# Mutating an antibody Fv against a Pseudomonas copper chaperone

The target, a copper chaperone from Pseudomonas: MHVIKVIGMSCAHCVSAIEAAVLKVDNRARVEVDLQAGEVRIDSAEVAAPFRAAIEQAGYTVGD

The starting Fv, with heavy (HC) and light (LC) chains each numbered sequentially: VH: QVQLVQSGAEVKKPGSSVKVSCKASGGTFRLYAMHWVRQAPGQGLEWMGIILLISGKTYYNQRFKGRVTITADESTSTAYMELSSLRSEDTAVYYCARDAIPYSPNNYPLVWGQGTLVTVSS VL: DIVMTQTPLSLSVTPGQPASISCRSSQSLVNNQGYNLLHWYLQKPGQSPQLLIYEASKRASGVPDRFSGSGSGTDFTLKISRVEAEDVGVYYCMQTLQDPETFGQGTKLEIK

Structure prediction before any mutation:
Amino acid sequence: MHVIKVIGMSCAHCVSAIEAAVLKVDNRARVEVDLQAGEVRIDSAEVAAPFRAAIEQAGYTVGD
Amino acid sequence: QVQLVQSGAEVKKPGSSVKVSCKASGGTFRLYAMHWVRQAPGQGLEWMGIILLISGKTYYNQRFKGRVTITADESTSTAYMELSSLRSEDTAVYYCARDAIPYSPNNYPLVWGQGTLVTVSS
Amino acid sequence: DIVMTQTPLSLSVTPGQPASISCRSSQSLVNNQGYNLLHWYLQKPGQSPQLLIYEASKRASGVPDRFSGSGSGTDFTLKISRVEAEDVGVYYCMQTLQDPETFGQGTKLEIK
């Protein structure tokens, strides 16, 4: 389980874009986006680094 | 080329529920998000909520929280909006609308259904 | 919620004359990629809304070039260089930056 802080998520369209980016890294991942907390939770066997990179490439700032 | 066809007009009593359907003709149904928007007679447009069709996740306008349920059936390419505990103020035309771009944070409703009139009267 | 305020709420225009509609948002509509998530729709009498302008200034497919959009941040304008009879209806601005997505109150355009 990875919990990634993401800045700039304000709408459902952001959720759709982030879900697509995560599934491109691991198509078996389960993704939860919490717009209020600014968090993306990823259940995957992959390490966090490629997910963080994919979210940044989708146009979001990844925090600590 | 994509068309959204909504279910027919309905007359409902206060306190009941209504479920409006929105059938998409197009093979890329699950790649998009679907909005629901209503318009009371002589009034402006009001966003009710959205469903992300790939994940089934829904986001609602807080004004309707607890009364609106948005669902979809991928096998029939149909989205649904159910509004419960109807009041006379819920008399409106209800529209479904599909986003322009799959998986984009830079999105907007592009394809609109024809609208479904729901009349709530005692 | 982001409040969208349109002015004027009603317009009566002689055919062939220009028209201008303002939309102001209660906060910036610029996203983290620099796009203005403000869109314009026309609802002709008895019809569903149709997209005219997306991302403040981009014309949707099939929309005549007499329609143009401008502005950024919180102040946006829709212009019609020469109003035609088919332009009658209600114009709405809409933001898609933040849930709940919100519309302006609408601007009714009439001929004469």

Every structure and binding outcome here is a prediction, and nothing has been measured.

1. Q: What do HC L31D and HC P105Q do to the starting design? A: They make a better predicted binder, which becomes the reference. In CDR-H3, HC P105 rests against target A17, whereas glutamine reaches target Y60, lying against it and hydrogen-bonding to both it and the target A58 backbone. HC position 31 has no lasting contact before or after, so the glutamine is the likelier contributor, though this step cannot separate them.

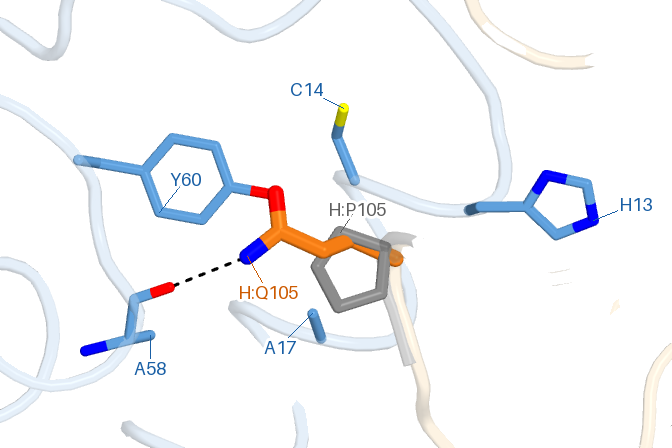
HC P105Q, with the old side chain gray, the new one orange, and target H13, C14, A17, A58 and Y60 blue. In every panel, a dashed line is a polar contact in that particular model; some don't hold up in repeat predictions, and the text doesn't count them.

2. Q: How does HC D99S, in CDR-H3, fare? A: It is a far poorer predicted binder, and the reference stays. The aspartate hydrogen-bonds to target H13; with serine, the complex cannot be modelled reliably. This reference seems to depend on that acidic partner for the histidine.

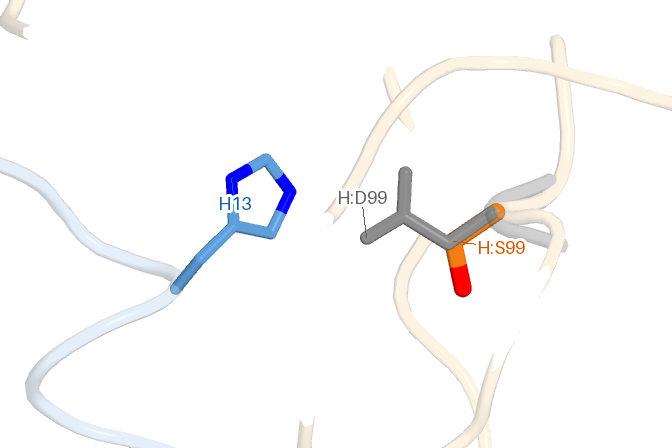
HC D99S laid onto the earlier design's pose, beside target H13.

3. Q: What about HC S104D with LC T96Y? A: The pair gives a poorer predicted binder and is dropped. HC S104 only grazes target H13, and LC T96 only grazes target C11 and H13. A tyrosine might crowd that spot, but the variant's placement is too uncertain to blame either mutation.

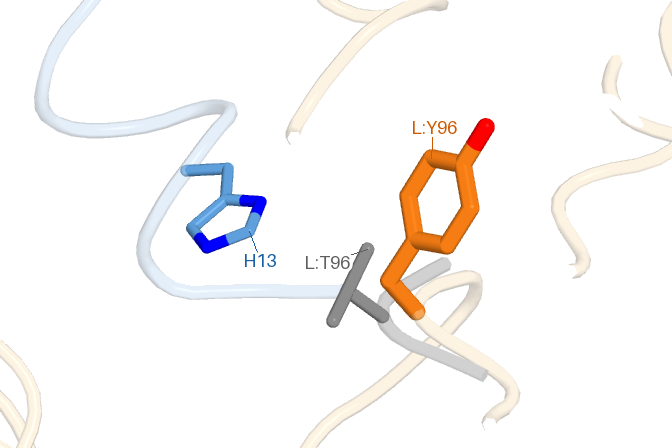
LC T96Y near target H13.

4. Q: Does HC I101T change anything? A: Predicted binding is about the same, so the reference stands. Although this position lies in CDR-H3, neither the hydrophobic isoleucine nor the smaller, polar threonine keeps in touch with the target.

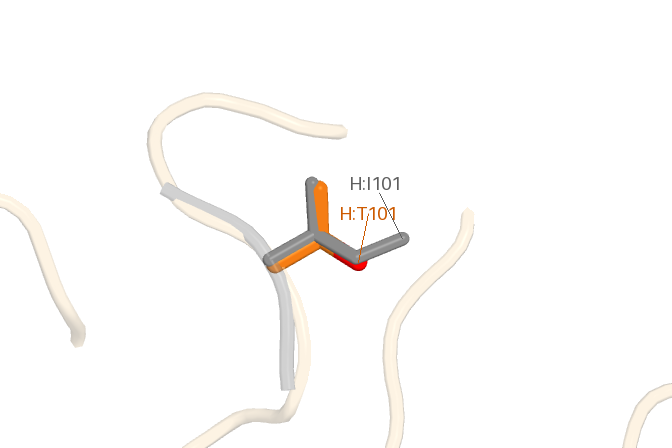
HC I101T, with no target residue close enough to draw.

5. Q: What follows from HC A33D, in CDR-H1? A: A better predicted binder, and the new reference. Alanine makes no consistent contact, while aspartate hydrogen-bonds to target H13 and S16. Its short carboxylate appears well suited to these two donors, about a helical turn apart. Elsewhere, HC I54 settles against target S16, E19 and A20, although some contacts go, including the hydrogen bond from HC Q105 to target Y60.

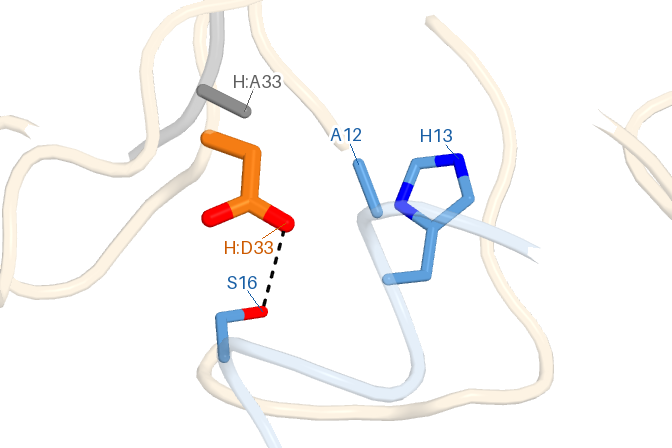
HC A33D with target A12, H13 and S16.

6. Q: Suppose HC D33N is combined with LC E101S? A: The result is a poorer predicted binder and is set aside. Asparagine keeps the hydrogen bond to target S16 but not to target H13, and serine in CDR-L3 gives up the glutamate's bond to that same histidine. Removing two of its acidic partners plausibly explains the decline, with each mutation's share unknown.

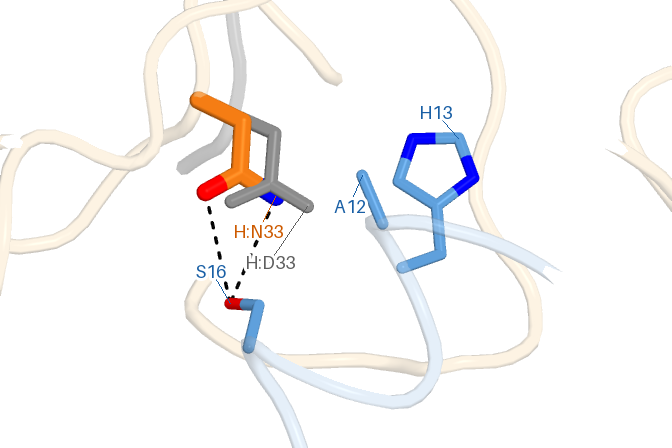
HC D33N with target A12, H13 and S16.

7. Q: And HC D33E with HC N107D? A: This is a poorer predicted binder, so neither is kept. Glutamate still hydrogen-bonds to target H13 and S16, and HC D107 lies against the histidine as asparagine does. However, HC I54 leaves target S16 and E19, and LC N32 loses its bond to the target G59 backbone. The longer side chain or the added charge may shift the fit.

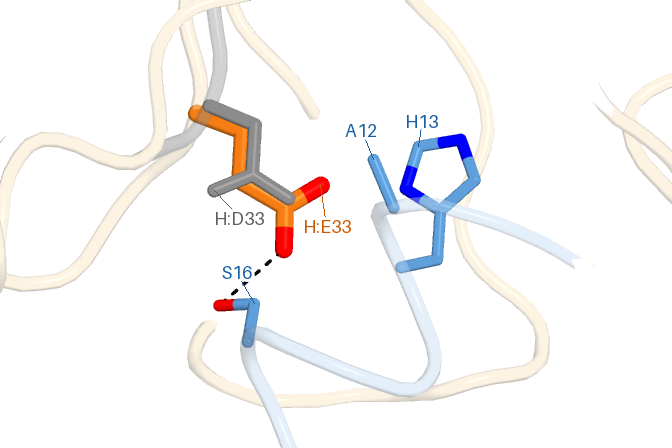
HC D33E beside target A12, H13 and S16.

8. Q: What comes of HC G56L plus HC Y103F? A: Together they yield a better predicted binder, which takes over as the reference. HC position 56, in CDR-H2, has no persistent contact either way, and the ring at HC 103 rests on target A20 with or without its hydroxyl. Phenylalanine is a reasonable partner for a methyl group, but the contacts do not explain the gain.

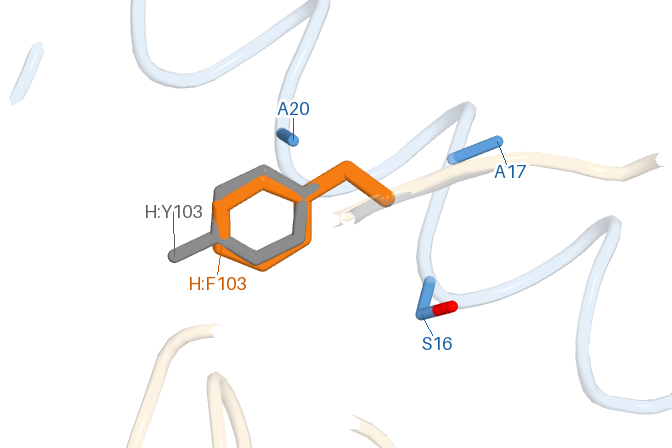
HC Y103F with target S16, A17 and A20.

9. Q: What is the effect of HC P109I? A: It is a comparable predicted binder and is not adopted. Neither residue at this CDR-H3 position engages the target steadily. HC F103 picks up target S16 while HC Q105 slips off target C14, shifts that may offset each other.

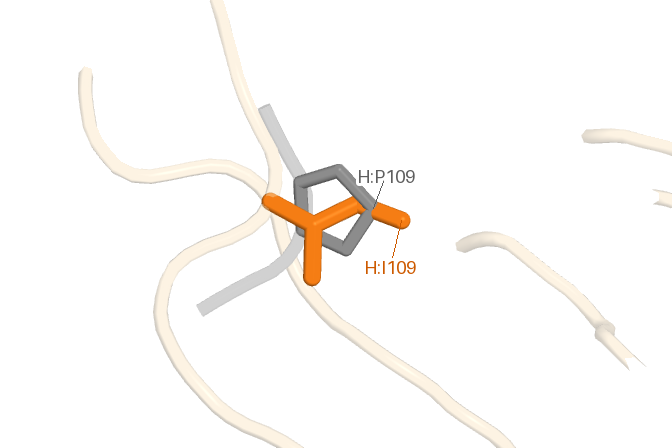
HC P109I, with no target residue within drawing range.

10. Q: How do HC L53A and HC D99S do together? A: They make a poorer predicted binder, leaving the reference in place. The hydrogen bond from HC 99 to target H13 dwindles to a faint touch. HC 53 has no stable contact in either form, but its neighbour HC I54 loses target E19, so the leucine may support CDR-H2. This step alone cannot assign the cost.

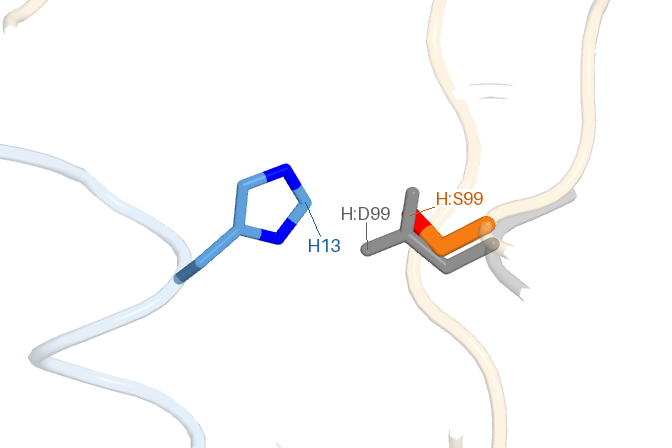
HC D99S near target H13.

11. Q: What happens with HC Q105A alone? A: The design is a poorer predicted binder, and glutamine stays. Alanine still meets target C14 but gives up both the contact with target Y60 and the hydrogen bond to the target A58 backbone. Glutamine's reach and amide tip therefore seem to matter.

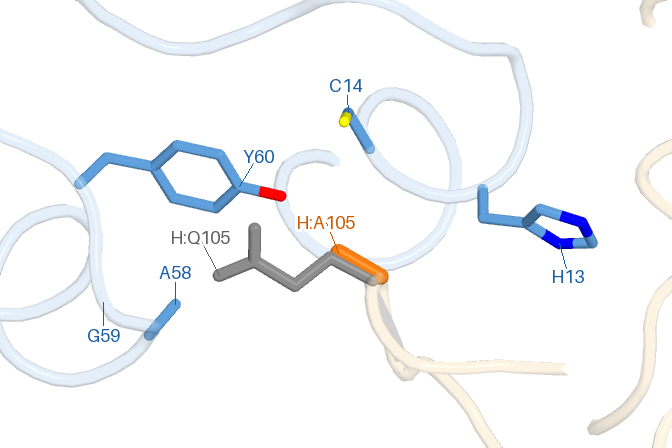
HC Q105A with target H13, C14, A58, G59 and Y60.

12. Q: What if HC Q105Y comes with HC S104T? A: A poorer predicted binder results, and it is discarded. Threonine skims target H13 and A17 just as serine does. Tyrosine lies against target Y60 but loses target C14 and the bond to the A58 backbone. Bulk apparently does not substitute for the amide, though the threonine may contribute.

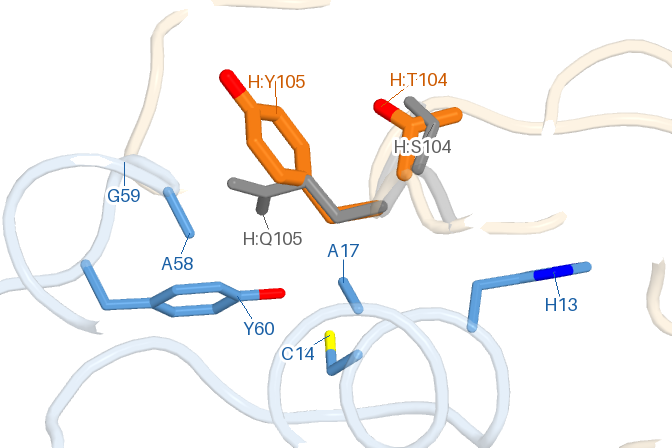
HC Q105Y and HC S104T with target H13, C14, A17, A58, G59 and Y60.

13. Q: How does HC D99S alone fare on the present reference? A: It is about as good a predicted binder, and the reference is unchanged. Serine loses the hydrogen bond to target H13, but HC H35 now makes one, and HC D33 presses against the histidine. HC D33, absent in step 2, probably makes the loss tolerable. The comparison also implicates HC L53A in step 10, at least alongside this serine.

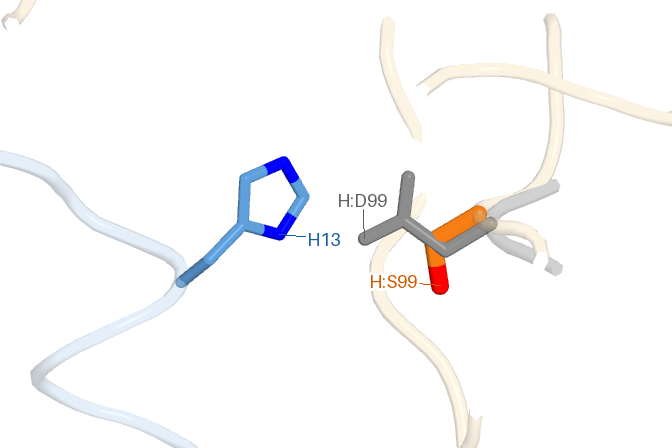
HC D99S beside target H13.

14. Q: What does HC I101T do in this background? A: Predicted binding hardly moves, and isoleucine is retained. As in step 4, neither side chain holds a target contact.

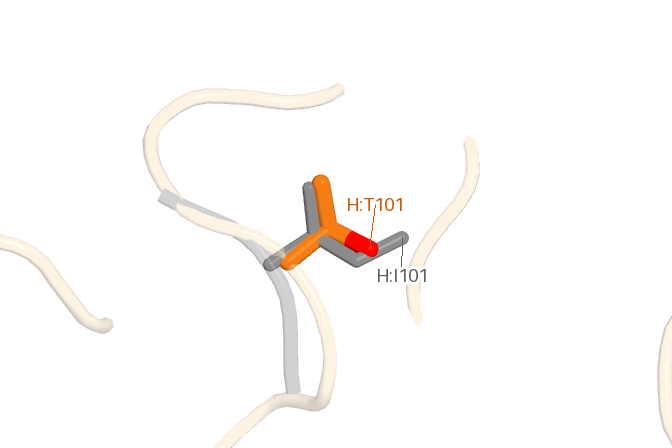
HC I101T, with no target residue near enough to show.

15. Q: Where do HC L52F, HC I54M and HC F103N lead? A: To a far poorer predicted binder, which is rejected. In the reference, these residues cover a target helix: HC L52 meets its A12, V15 and S16, HC I54 its S16, E19, A20 and L23, and HC F103 its A20. The variant has no trustworthy bound arrangement. Reshaping two hydrophobic side chains and making another polar probably spoils the fit, but no single cause is isolated.

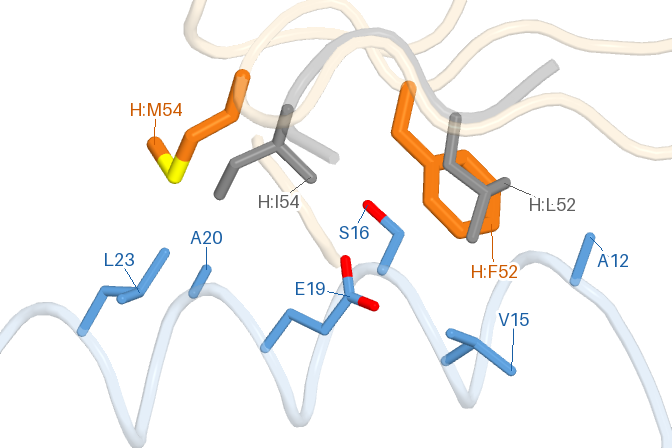
HC L52F and HC I54M with target A12, V15, S16, E19, A20 and L23.

16. Q: What about HC H35S, HC D99S and HC L110G together? A: The trio makes a better predicted binder and becomes the reference. HC 35 loses its slight touch on target H13, HC 99 goes from hydrogen-bonding to brushing it, and HC 110 has no regular contact either way. HC D33 gains close contact with the histidine, but it does so in step 13 too. That suggests HC H35S, HC L110G or the combination is responsible, for reasons the contacts do not reveal.

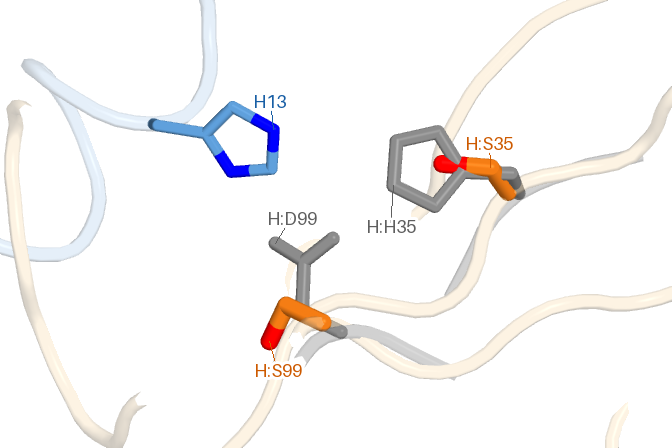
HC D99S and HC H35S with target H13.

17. Q: Does HC M34Y make a difference? A: The variant is a similar predicted binder and is not carried forward. Neither side chain at this CDR-H1 position maintains a target contact, and a new one between HC F103 and target S16 brings no evident benefit.

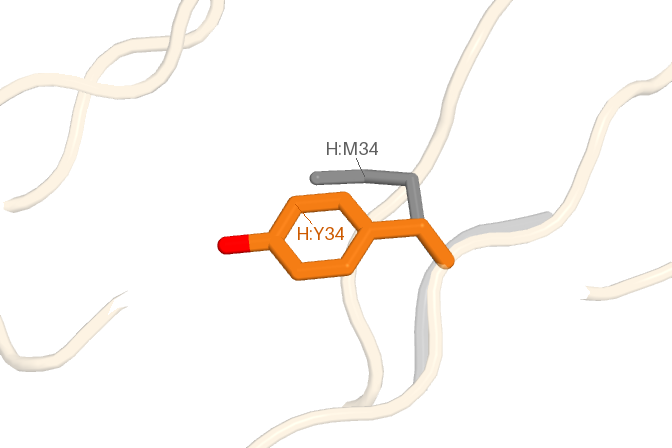
HC M34Y, with no target residue close enough to appear.

18. Q: How do HC I50V, HC Y59H and HC N107S turn out? A: They produce a far poorer predicted binder, so the reference holds. In CDR-H2, valine scarcely reaches target A12, where isoleucine sits snugly, and histidine keeps target A12 but loses tyrosine's contact with target V15. HC 107 still meets target H13, while HC Q105 loses a bond to the target G59 backbone. Shrinking all three side chains may loosen the interface.

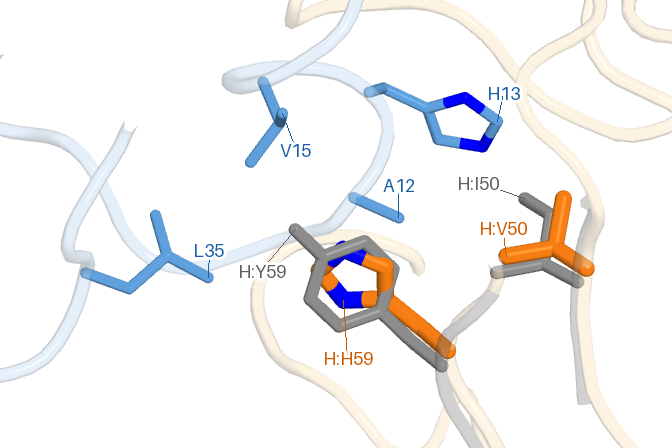
HC Y59H and HC I50V with target A12, H13, V15 and L35.

The best design comes from step 16 and is a far better predicted binder than the start. It carries HC L31D, A33D, H35S, G56L, D99S, Y103F, P105Q and L110G, with LC unchanged.

Its sequence: VH: QVQLVQSGAEVKKPGSSVKVSCKASGGTFRDYDMSWVRQAPGQGLEWMGIILLISLKTYYNQRFKGRVTITADESTSTAYMELSSLRSEDTAVYYCARSAIPFSQNNYPGVWGQGTLVTVSS VL: DIVMTQTPLSLSVTPGQPASISCRSSQSLVNNQGYNLLHWYLQKPGQSPQLLIYEASKRASGVPDRFSGSGSGTDFTLKISRVEAEDVGVYYCMQTLQDPETFGQGTKLEIK

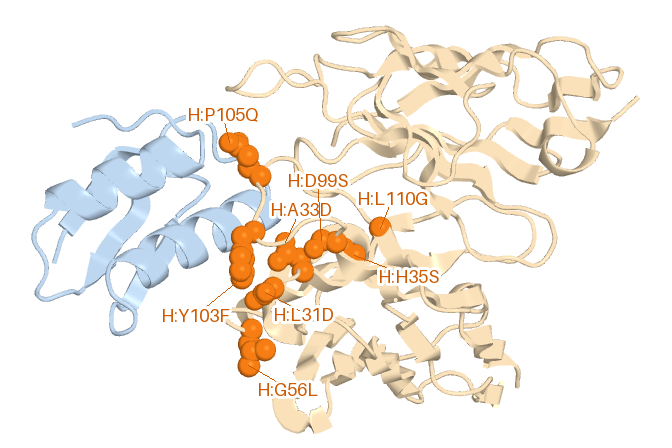
The whole final complex, with the target pale blue, the binder pale orange and side chains that differ from the start as orange spheres.

What does this target want from a binder? The predictions favor acidic partners for target H13: a short aspartate at HC 33, which also bonds to target S16, together with LC E101. With these present, HC 99 can be serine. They favor glutamine at HC 105, lying against target C14 and Y60 and bonding to the target backbone at A58 and G59.

Along the target helix from A12 to L23, the preferred design keeps a hydrophobic cover of HC I50, L52, I54, Y59 and F103. Polar contacts, never varied here, surround it: HC S55 bonds to target E19, HC K57 forms salt bridges with target E19 and E32, and LC N32, L97 and D99 bond to target G59, S10 and A12, respectively.

The predictions argue against leaving target H13 short of acidic partners or trimming HC Q105 to alanine. On evidence from combined mutations only, they also discourage glutamate at HC 33, tyrosine at HC 105, alanine at HC 53, and shrinking or reshaping the hydrophobic cover.